The binder covered a surface of strands and loops on a Surface-adhesin protein E-like domain-containing protein from Burkholderiaceae, where aromatic and aliphatic side chains lay among acidic residues and exposed backbone.

Target sequence: MMKTRLKLLITCLFTLSSSFAFGAWDELGSNEFITVLIDKSSIKKSGDKVQVLSMLDLKKPGVEPKTKSPVNSIIGLNEYHCGQVQYRPLEVKFMSGKRGTGKVVEDIKTPDSSFEAIASGDWPAGVYNLACRPN

The binder was a nanobody (VHH), with this starting sequence: EVQLVESGGGLVQPGGSLTLSCAASGFSSSASLIAWYRQAPGKKRELVAGIRPYGVLTYMDSVKGRFTISRDNAKNSVYLQMNSLRAEDTAVYYCATPSKLGASALLVWGQGTLVTVSS

Numbering runs sequentially along each chain, without an antibody scheme. All structures and outcomes were computed, and none was confirmed by experiment.

At the start, the binder's CDR1 loop touched target F33 and W123, CDR2 met a hydrophobic patch including target L56, I74 and F94, and CDR3 ran along target G29 to F33. Each trial made one substitution in the working design, the best so far, and was compared with it. Only improvements were carried forward.

The bottom line on T58K was poorer predicted binding. In CDR2, threonine had hydrogen-bonded to the backbone of target P61. The lysine variant could not be placed reliably, so its contacts offered no explanation.

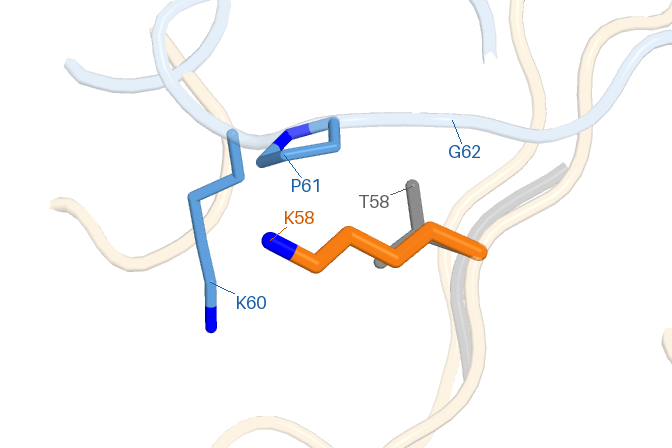
T58K, laid onto the earlier design's pose, near target K60, P61 and G62, with the old side chain gray, the new one orange and target residues blue. The close-ups each come from a single predicted structure, whose polar contacts are dashed; only those that persist from model to model count as bonds in the text.

For L33I, the computed consequence was a large gain in binding. This CDR1 residue kept its packing against target F33 and added target I34, suggesting that branching nearer the backbone fitted better. Elsewhere, binder Y37 gained a hydrogen bond to target E32 and binder R52 reached target F33, while binder A31 lost its backbone bond to target W123. The substitution entered the working design.

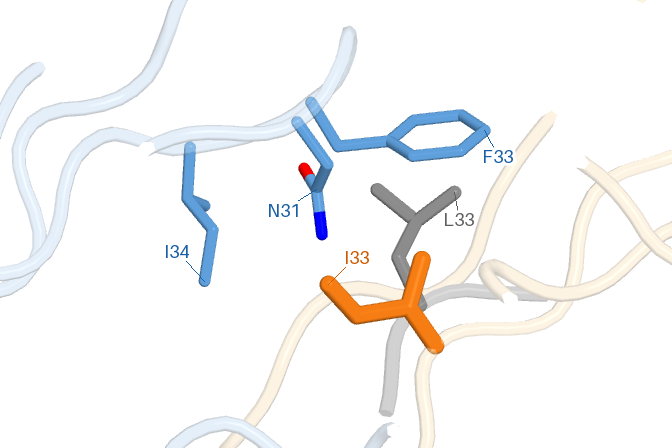
L33I beside target N31, F33 and I34.

With G102N swapped in, predicted binding ended up about the same. The CDR3 glycine had only grazed target S30, whereas asparagine hydrogen-bonded to its backbone and packed against target G29. The new bonds may merely have repaid the cost of taking an amide out of water.

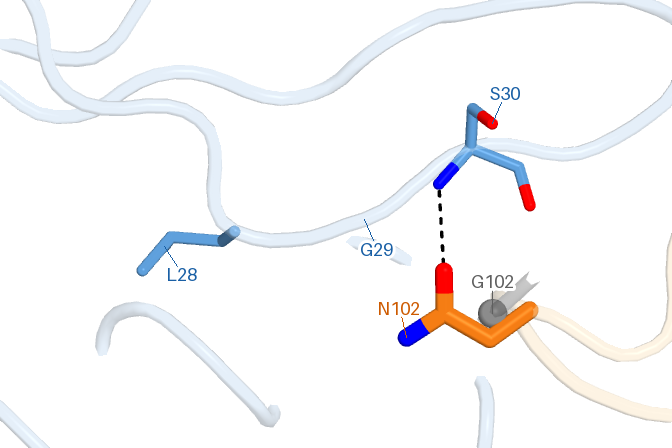
G102N beside target L28, G29 and S30.

The P53H variant was expected to be far less able to bind. Proline in CDR2 had rested against target L56 and W123, and histidine yielded no trustworthy arrangement of the complex. A larger, more polar ring may have suited that hydrophobic spot poorly, or the loop may have needed proline's rigidity.

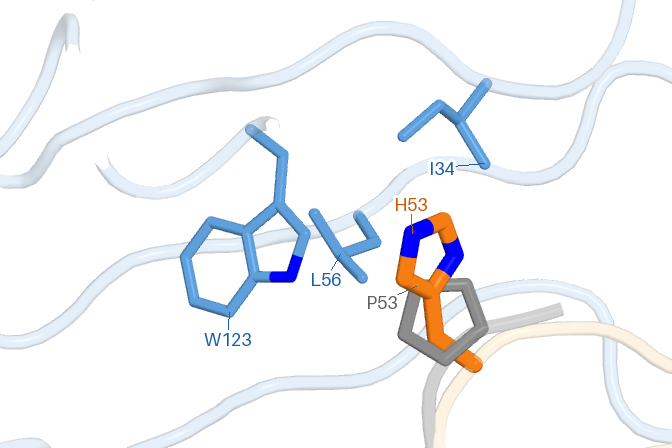
P53H near target I34, L56 and W123.

The R52L mutant looked like an improvement in the prediction. Arginine in CDR2 had packed against target F33; leucine did so too and also engaged target L58. An uncharged side chain plausibly matched these nonpolar neighbours better, and it was carried forward.

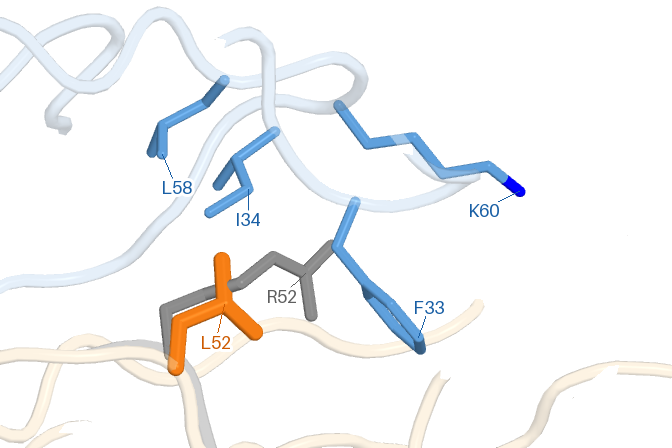
R52L with target F33, I34, L58 and K60.

The verdict on G55F was essentially unaffected predicted binding. Like glycine before it, phenylalanine at this CDR2 position only skimmed target V63 and P65, so its ring apparently found little to bury against.

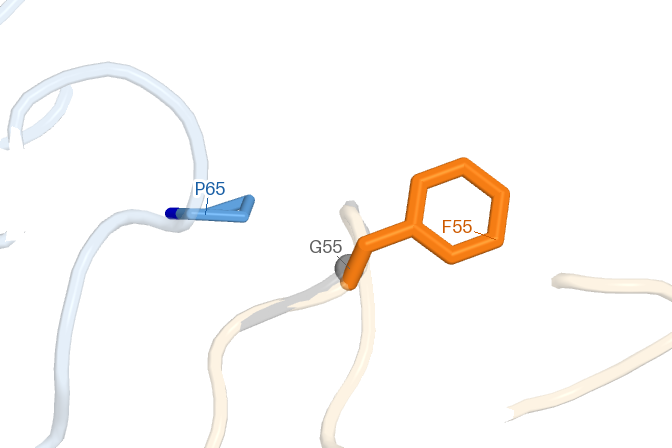
G55F near target P65.

S30K made no real difference to modelled complex formation. The CDR1 serine's hydrogen bond to target E116 gave way to lysine packing against the same residue. Despite the opposite charges, no salt bridge appeared.

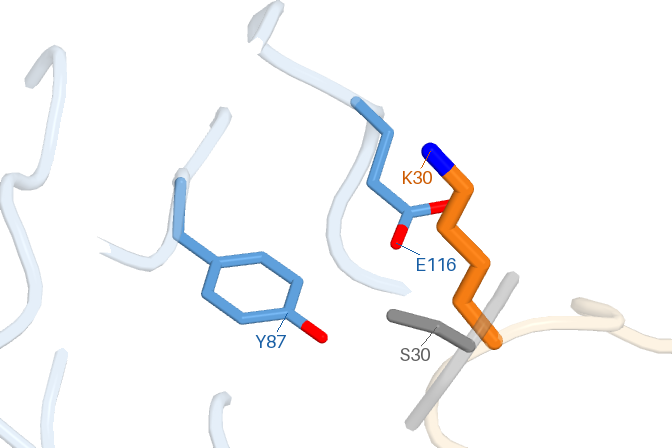
Binder S30K beside target Y87 and E116.

Swapping in S99T left a binder predicted to behave much like the working design. Serine in CDR3 had brushed target G121, and threonine brushed target S120 as well, but its extra methyl group found no substantial contact.

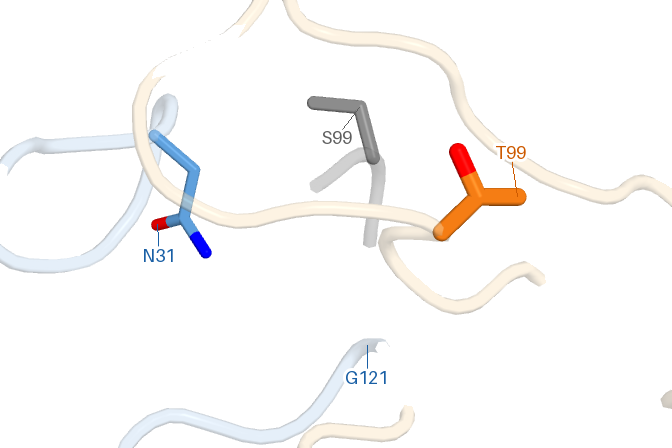
S99T near target N31 and G121.

The P98F variant was expected to bind about equally well. Proline in CDR3 had packed against target F33, and phenylalanine extended that contact to target N31 and E32. The broader footprint brought no evident benefit.

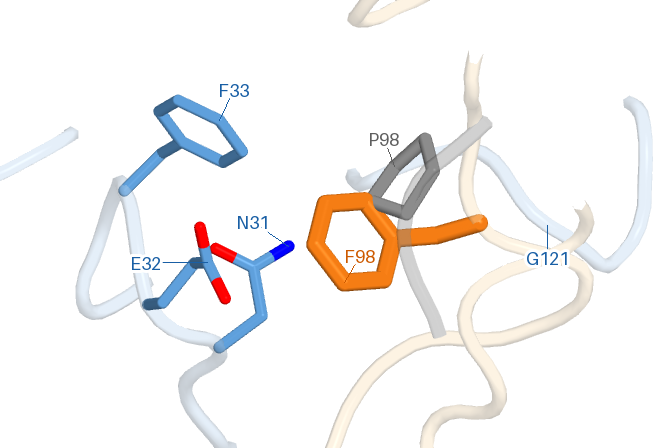
P98F with target N31, E32, F33 and G121.

L101V looked like a step forward in computed binding. Leucine in CDR3 had lain against target G29, S30, N31 and V36. Valine exchanged target N31 for W123 and made a backbone-to-backbone hydrogen bond with target G121. The backbones of binder P98 and K100 also bonded to target N31, although CDR1 lost contacts with target D122. The shorter side chain probably let the loop settle more snugly, and it joined the working design.

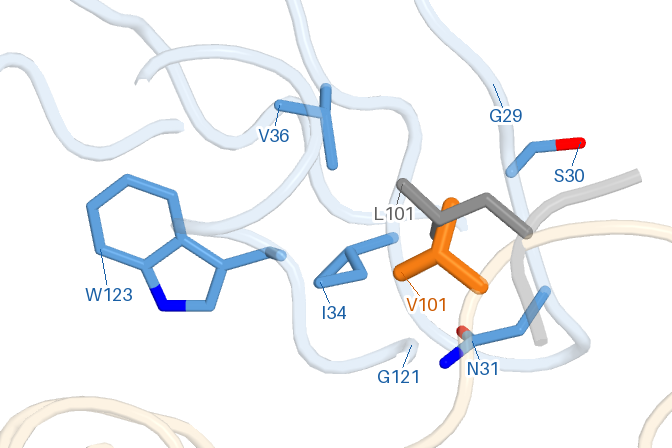
L101V among target G29, S30, N31, V36, G121 and W123.

The bottom line on L52N was far poorer predicted binding. Leucine's packing against target F33 and L58 disappeared, leaving asparagine in only glancing contact with target L58 and I74. CDR1 also lost hydrogen bonds to target Y87 and E116. Since leucine outranked both arginine and the similarly sized asparagine, this position seemed to need hydrophobic character.

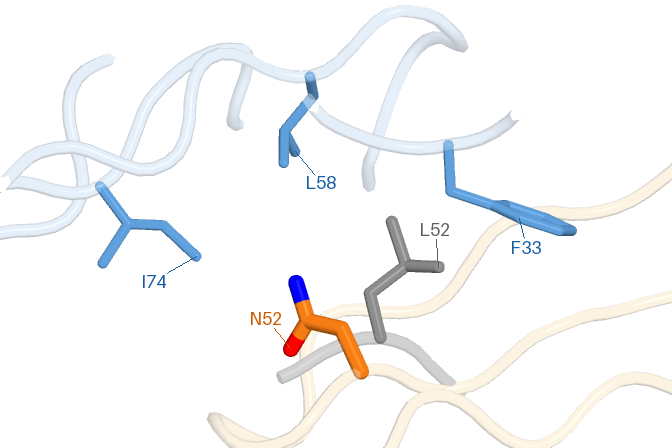
L52N near target F33, L58 and I74.

For A31I, the computed effect on binding was negligible. Alanine in CDR1 had touched target P124, and isoleucine additionally reached target Y87, E116, D122 and W123. The contacts did not explain why this extra packing went unrewarded.

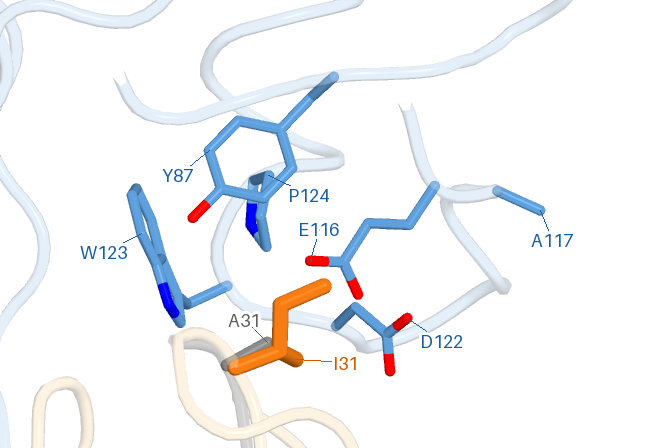
A31I among target Y87, E116, D122, W123 and P124.

With K100H swapped in, predicted binding ended up weaker. Lysine in CDR3 had formed a salt bridge with target D122, a hydrogen bond to the backbone of target S120 and, through its own backbone, a bond to target N31. Histidine retained only the packing against target G121. Being shorter and mostly uncharged, it probably could not sustain that network.

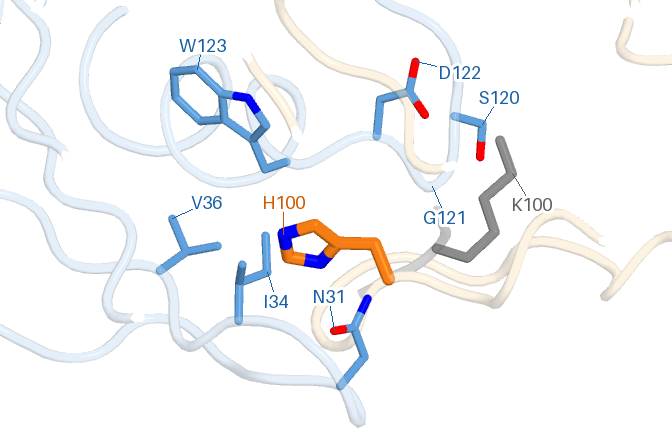
K100H with target N31, S120, G121 and D122.

The T58L variant was predicted to remain about as able to bind. Leucine gave up the hydrogen bond to target P61, stayed against target F33 and added packing with target K60, which perhaps compensated. Loss of that bond alone was therefore unlikely to explain the earlier lysine result.

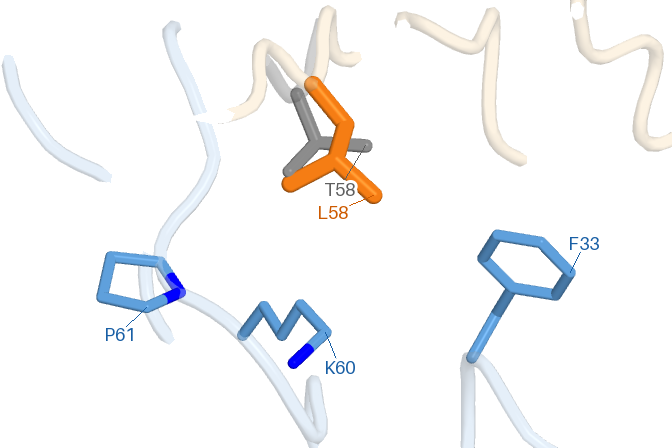
T58L beside target F33, K60 and P61.

The V56W mutant looked like a large step backward in the prediction. Valine in CDR2 had nestled against target G62, V71, I74 and F94. Tryptophan kept these and added target V63 and E64, but binder L57 lost its contact with target P65, and binder S30 and P98 lost backbone hydrogen bonds. The bulky ring may have pushed the binder out of its seating.

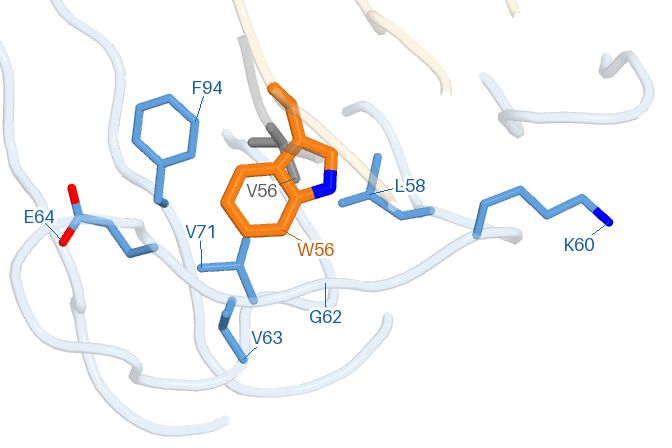
V56W among target G62, V63, E64, V71 and F94.

The verdict on P98R was poorer predicted binding. Arginine stayed against target F33 and gained a salt bridge with target E32, but the backbone bond to target N31 vanished, as did those from binder T58 to target P61 and binder K100 to target S120. Because phenylalanine had been tolerated here, though in an earlier working design, charge or flexibility seemed a likelier cause than size alone.

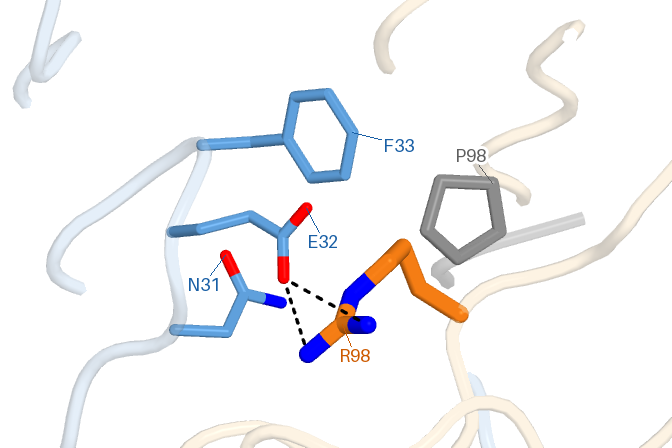
P98R beside target N31, E32 and F33.

For V101Y, the modelled consequence was a loss in binding. Tyrosine spread onto target N31, I34 and D122 but lacked valine's backbone bond to target G121, and binder P98 and K100 lost theirs to target N31. As with leucine, a larger side chain appeared to hold the loop away from these partners.

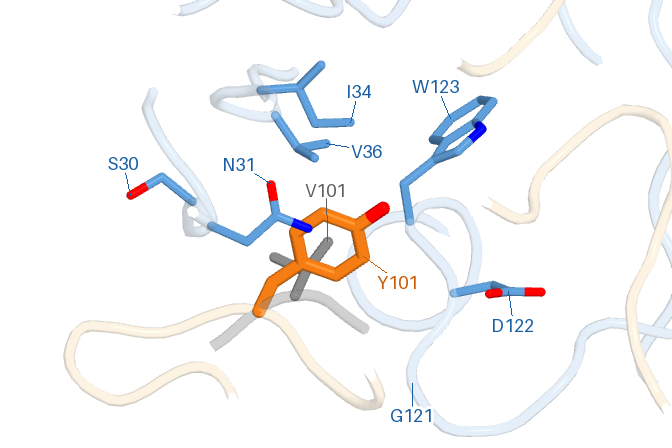
V101Y among target N31, I34, V36, G121, D122 and W123.

The best design overall carried L33I, R52L and L101V. It ranked far above the start in predicted binding, and its interface was modelled with confidence.

Final sequence: EVQLVESGGGLVQPGGSLTLSCAASGFSSSASIIAWYRQAPGKKRELVAGILPYGVLTYMDSVKGRFTISRDNAKNSVYLQMNSLRAEDTAVYYCATPSKVGASALLVWGQGTLVTVSS

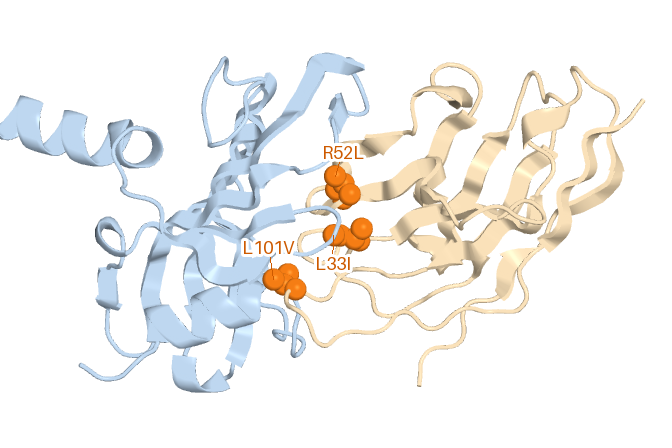
The whole final complex, with the target pale blue, the binder pale orange and the side chains changed by L33I, R52L and L101V as orange spheres.

Against this target, the predictions favored compact hydrophobic side chains at the main packing sites: binder I33 and L52 around target F33, binder P53 on target L56, binder V56 against target I74 and F94, and binder V101 against target V36 and W123. They also favored the long, positively charged binder K100 beside target D122, with CDR3 hydrogen-bonded through its backbone to target N31 and G121. Binder Y54 packed into the hydrophobic patch and bonded to target N78, but was never varied, so its importance remained untested.

Binder positions 30, 31, 55, 99 and 102 tolerated the substitutions tried without benefit. The predictions disfavored polar or charged residues at binder position 52, histidine at 53 or 100, large aromatic rings at 56 or 101, and the positive side chains tried at 58 and 98. They generally preferred a close fit that preserved neighbouring hydrogen bonds over a side chain that simply touched more of the target.